A helical minibinder against a bacterial STAS domain

Our target is a bacterial protein containing a STAS domain. The site we are looking at is a largely hydrophobic patch, formed by helices and neighbouring loops, with some polar and charged residues among its leucines.

Here is the target's sequence: MSIAISQLGDTVILGVGEQLVVSNRHELKQAFLDALEQGKRKFRIDFQNTTGLDSSGLGVLVSLSKRLREQGGELRLVHLNEDLRTLFSLTKLDTLFQIDEGDGGGAARPAPRAPRSPVRGSDQAEPLA

And here is the starting design, a minibinder of 63 residues: SAAEIRRKIRKYERQFDVALSRIFRVIKAMRERPSPKVRRDKEEVKATLLEAATKWLEALAQQ

Predicted complex (target, then binder):
């Protein structure tokens, strides 16, 4: 369906719906670019009811992450179901994105306010250029 | 060259897309009809998916 747009403070929340695939990836990118043009730099992509994701959707996510990294912004992926979390773990894409645990995580421990917890070391870090 | 980098990105993106299709099928099969064969398929696809994602991300970083 369509991308749902909302805000929480200075964070833009983009709800993906049932799938992020070739047919709606442009809507996600456009919503993101519109918000970026308005000066927003903090984004959450909400996968609450999402069960489908293809290479086009992942490519958009990587592109948004790169764009925000270049501008000092933040991208978080929230409410990933078990299948999607498994996909991100198997691909090591979880080291490229900040992923909140949507169904069980809840930061049960006092998580530091460091949103980039999966990224560390030079081997796994995004190169500067 | 920029054309060469674009070609790499497209090549690895296609490989990644194939691996993605396979992993979603295997994840669904594991949930619906688990078997020793499905478990073996999962491990094979897992390795392929990681390799494809790594090469794709490396090519994107060169851009």

On the target, one stretch of the site includes D54, S55, L58 and G59, and another runs from D83 through L87, L90 and T91 to L96. The binder lays two helices across them. All the structures here are computed, and every statement about binding comes from a prediction of interface quality, not a measurement. Each trial makes one edit to the best design so far, which we call the template, and is judged against it.

We begin with D17L, in the binder's first helix. The aspartate rests against the target's S55 and forms a hydrogen bond with it. With leucine, the design is predicted to bind far worse. The variant cannot be placed reliably on the target, so we have no new contacts to read. A leucine side chain cannot make a hydrogen bond, and that loss is a likely cause.

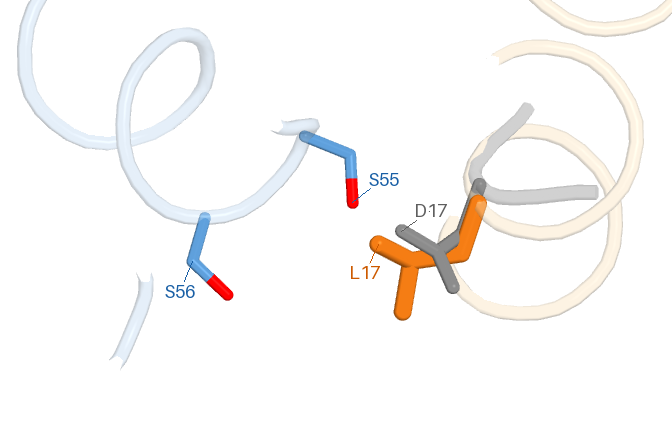
The D17L edit beside target S55 and S56, with the old side chain in gray, the new one in orange and target residues in blue. In every panel, a dashed line is a polar contact in that particular model; a bond that most other predictions lack is treated as absent in the text.

The second trial is F16Y, one position earlier, where the phenylalanine ring lies against the target's L58. This variant is predicted to bind far worse, and its position on the target is uncertain. Tyrosine adds only a hydroxyl, but burying a hydroxyl without a partner is costly, and these hydrophobic surroundings may offer it neither a partner nor room.

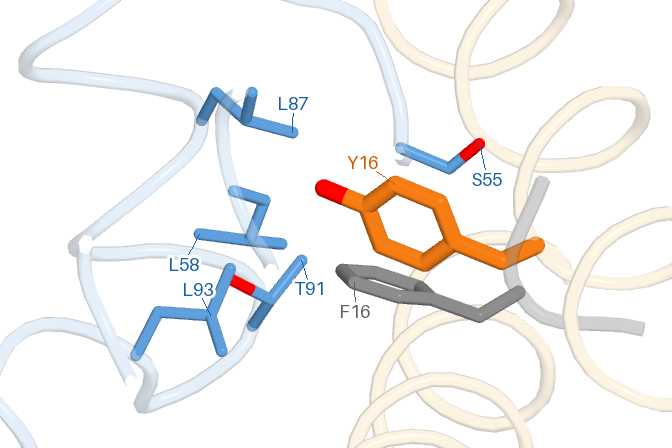
The F16Y edit, with target S55, L58, L87, T91 and L93.

Now we cross to the binder's second helix for L57Y. The leucine here touches the target's L93. The prediction is for worse binding, and no dependable arrangement of the complex emerges. The larger ring may be awkward to fit, but without contacts that remains a guess.

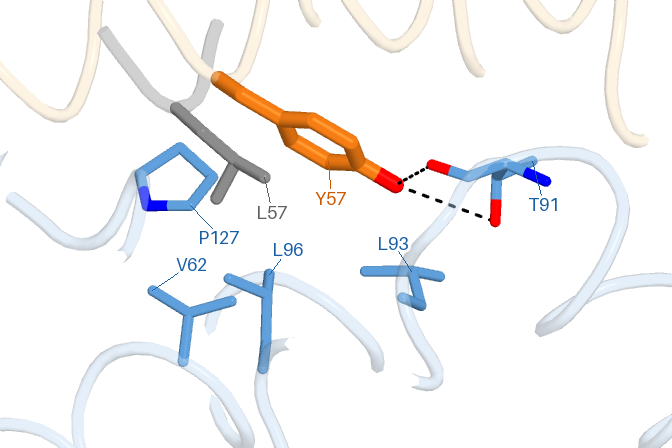
The L57Y edit among target residues including V62, T91, L93 and L96.

In the fourth trial, D17E lengthens the acidic side chain that hydrogen-bonds to the target's S55. Glutamate is predicted to bind worse, although the drop is smaller than with leucine. The binder's placement is again unclear. Since the charge is unchanged, we can infer that reach matters too: an extra carbon may carry the carboxylate past its best position.

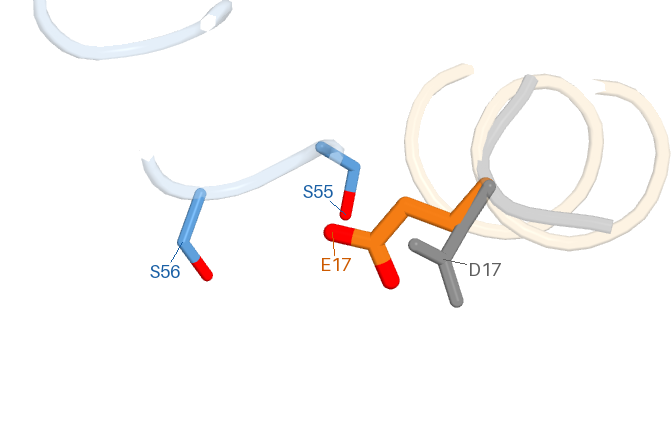
The D17E variant laid onto the template's pose, near target S55 and S56.

Next comes K42Y, in the second helix, replacing a lysine that has no steady contact with the target. The design is predicted to bind far better, and it becomes the template. The tyrosine only grazes the target's T86 and L90. It may cover the edge of the hydrophobic patch, or removing the lysine may help the binder itself, but such light contacts do not explain so large a gain.

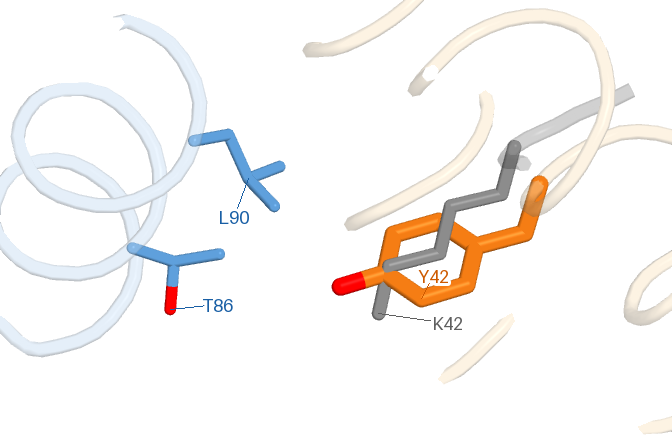
The K42Y edit, with target T86 and L90.

With Y42 in the binder, the sixth trial is L50V. This second-helix leucine sits against the target's T91. Valine is predicted to bind far worse. It no longer reaches T91 and merely brushes the target's L90. The shorter side chain probably leaves a gap, and valine, which branches close to the backbone, is also less comfortable in a helix.

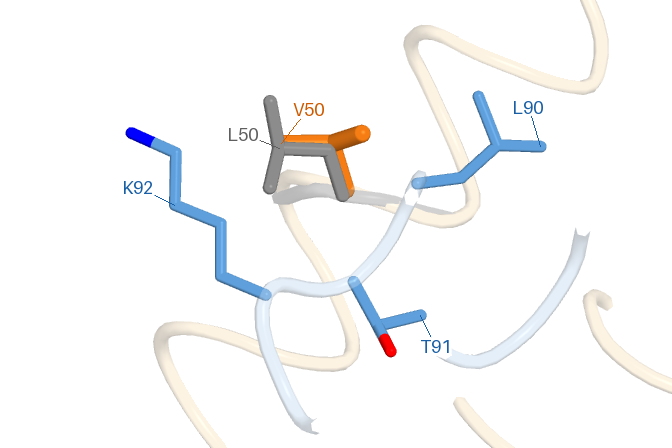
The L50V edit beside target L90, T91 and K92.

The seventh trial applies L57Y to the current template, in which the leucine meets the target's L93 and L96. Predicted binding is about the same, and the template keeps its leucine. The tyrosine holds on to L96 but gives up L93, which the binder's W56 now touches, so the changes may offset each other. Notice that this edit was unfavorable in the starting design. What a substitution costs can depend on the rest of the binder.

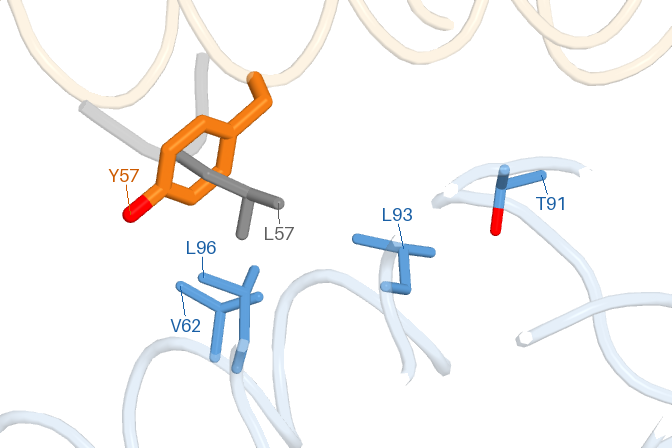
The L57Y edit, with target V62, T91, L93 and L96.

We turn to R31N, in the first helix, where arginine forms a salt bridge with the target's D83. The result is predicted to bind far worse. Asparagine makes no lasting contact with the target. It is both shorter and uncharged, so the missing salt bridge is the natural explanation.

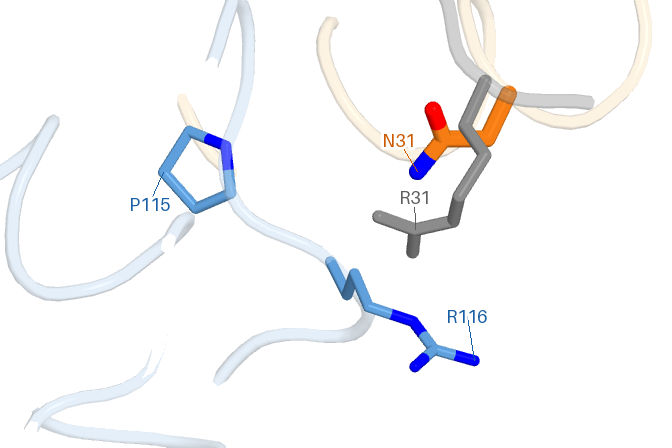
The R31N edit, with the old binder laid onto the new pose and target P115 and R116 drawn.

The ninth trial, L49F, changes a second-helix leucine that nestles against the target's L87, L90 and T91. With phenylalanine, the binder is predicted to bind far worse. The ring touches those same residues, but things shift around it. The binder's I27 picks up target L87 and its Y42 settles against target L90, while its A53 loses target T91. Its E13 and D17 also draw away from target S55 and D54, respectively. Perhaps the bulkier ring pushes the helices out of their fit. Keeping the same neighbours need not mean fitting them equally well.

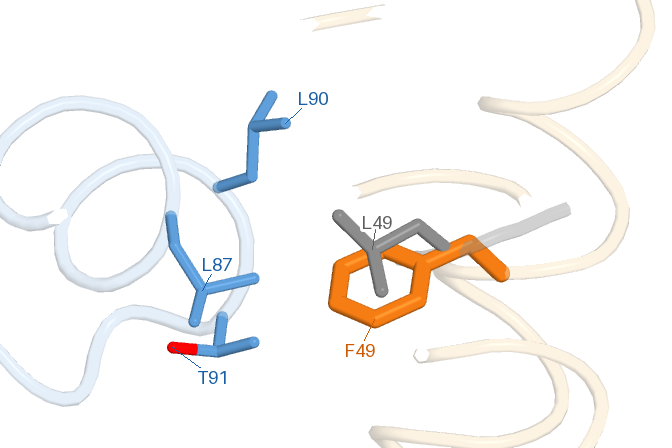
The L49F edit among target L87, L90 and T91.

Further along that helix we have W56F. The tryptophan lies over the target's L58 and G59. Here the design is predicted to bind worse. Phenylalanine keeps G59 but trades L58 for S55, and the binder's E13 moves from touching target S55 to hydrogen-bonding with target S56. Glycine leaves an open spot on a helix surface, and the broad tryptophan ring probably spans that spot and the adjacent leucine more fully.

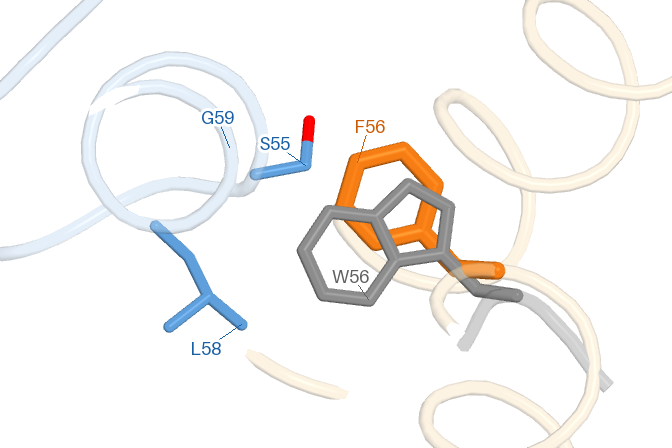
The W56F edit, with target S55, L58 and G59.

The eleventh trial makes F16Y in the current template, where the phenylalanine contacts the target's S55, L58 and T91. It is predicted to bind far worse, with no trustworthy placement on the target. The same result in both backgrounds strengthens the inference that this spot has no good place for a hydroxyl.

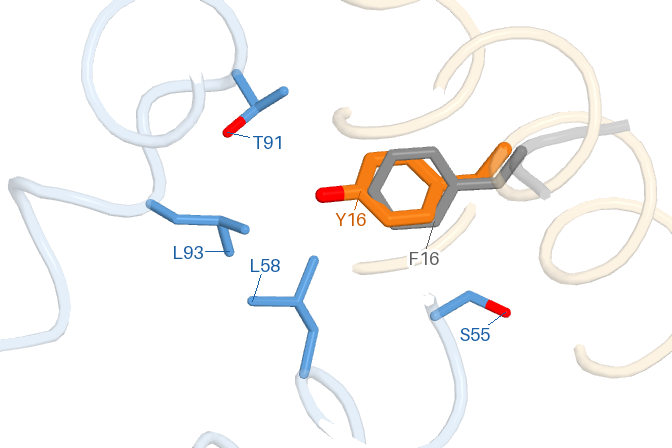
The F16Y edit beside target S55, L58, T91 and L93.

Then we have Y42F, which takes the hydroxyl off the binder's tyrosine, a residue in light contact with target T86 and L90. Phenylalanine is predicted to bind worse. It lies more firmly against L90, but the touch on T86 is gone. The hydroxyl may suit a partly exposed position beside a threonine, though no hydrogen bond to the target appears to support that idea.

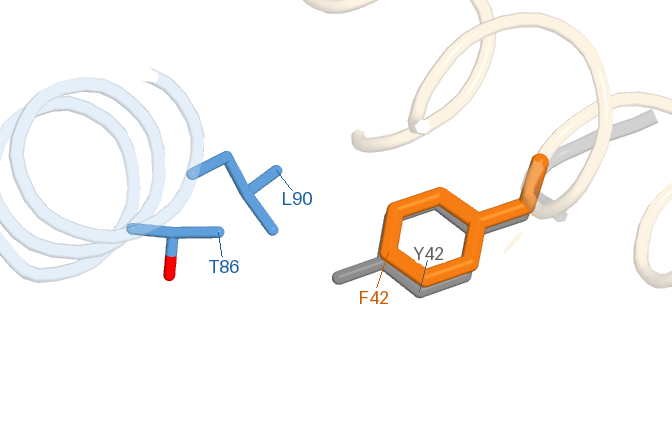
The Y42F edit, with target T86 and L90.

The thirteenth trial is L57F, at the binder's leucine that rests on target L93 and L96. The prediction is for far worse binding. Phenylalanine keeps both neighbours and adds the target's V62, while the binder's L49 loses target L87. A gain at this end may disturb the middle of the interface. Size alone cannot be the reason, however, because tyrosine was tolerated in this same template, and the contacts leave that difference largely unexplained.

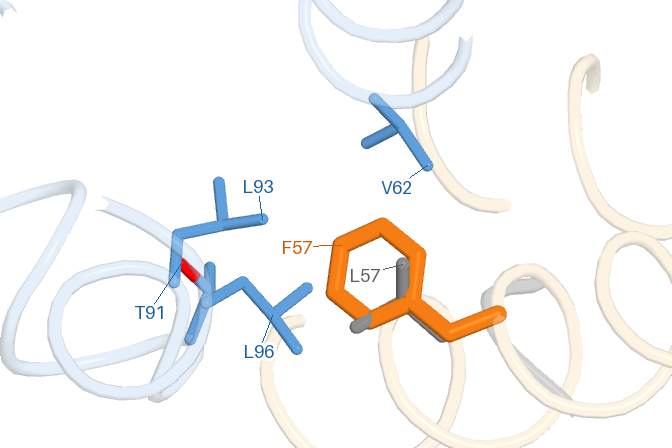
The L57F edit among target V62, T91, L93 and L96.

Back in the first helix, I23L replaces an isoleucine that leans on the target's L90. This design is predicted to bind worse. Leucine reaches target L87 as well as L90, and the binder's D17 is no longer close to the like charge of target D54. Both changes sound helpful, so the contacts do not account for the outcome. Isoleucine's shape may simply fit better here.

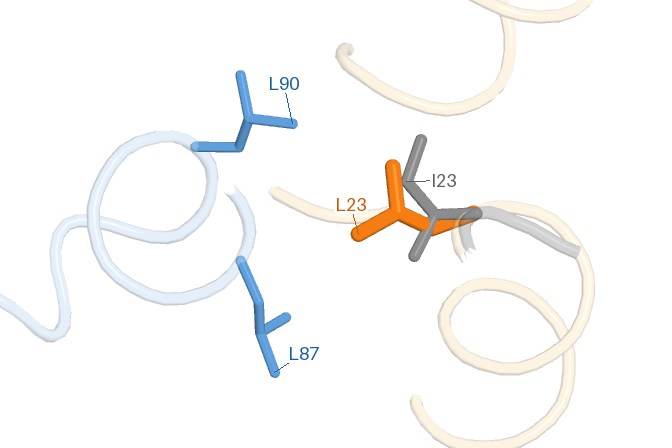
The I23L edit beside target L87 and L90.

One helical turn along, I27L makes the same exchange at an isoleucine that only skims the target's D83 and T86. The variant is predicted to bind better and takes over as the template. Leucine sits snugly against both residues. Its branch lies further from the backbone, which probably puts its bulk where the target surface is. The same exchange can evidently go either way, depending on the local shape.

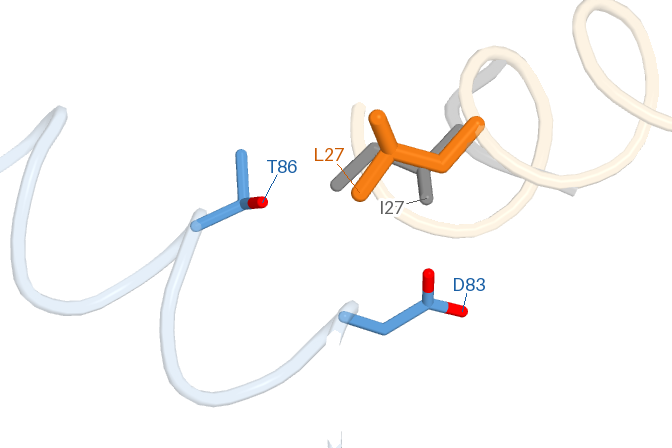
The I27L edit, with target D83 and T86.

The sixteenth trial makes D17L in the template carrying L27 and Y42. Here the aspartate touches the target's S55 and hydrogen-bonds to its side chain and backbone, while sitting near the negative charge of target D54. Leucine is predicted to bind far worse, and the complex has no reliable arrangement. Any relief from charge repulsion seems to be outweighed by the lost hydrogen bonds, so aspartate stays.

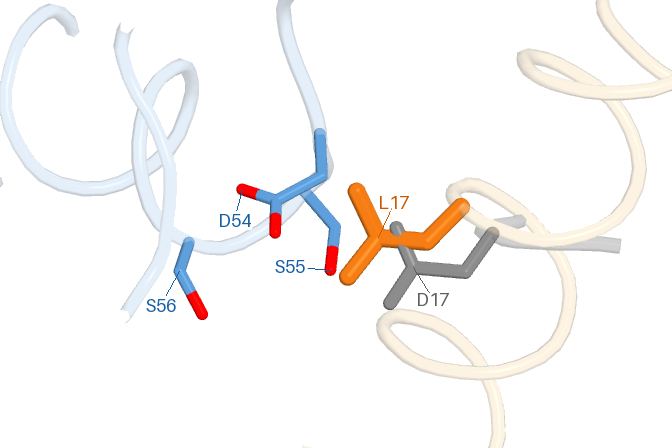
The D17L variant laid onto the template's pose, near target D54, S55 and S56.

The best design of the series therefore carries K42Y and I27L. It is predicted to bind far better than the start, and its interface is modelled with confidence.

Here is its sequence: SAAEIRRKIRKYERQFDVALSRIFRVLKAMRERPSPKVRRDYEEVKATLLEAATKWLEALAQQ

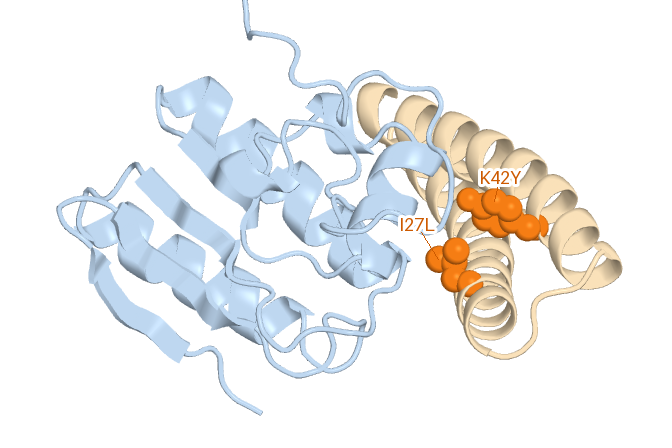
The whole final complex, with the target in pale blue, the binder in pale orange and the side chains from I27L and K42Y as orange spheres.

So what does this target want from a binder? The predictions favor a closely fitted hydrophobic face. From the binder's first helix, F16, L20, I23 and F24 cover target L58, L84, L87 and L90. From its second, L49, L50 and A53 gather around target T91, W56 spans target L58 and G59, and L57 meets target L93 and L96. Of these, L20, F24 and A53 were never varied, so their roles rest on modelled contacts alone.

Around that face, the predictions favor aspartate at binder position 17 for hydrogen bonds to target S55, and arginine at 31 for the salt bridge to target D83. They prefer leucine at 27 but isoleucine at 23, and tyrosine at 42, even though that ring is not among the firm contacts of the final interface. They argue against a hydroxyl on the ring at 16, phenylalanine at 49 or 57, the smaller side chains tried at 50 and 56, and giving up either polar anchor.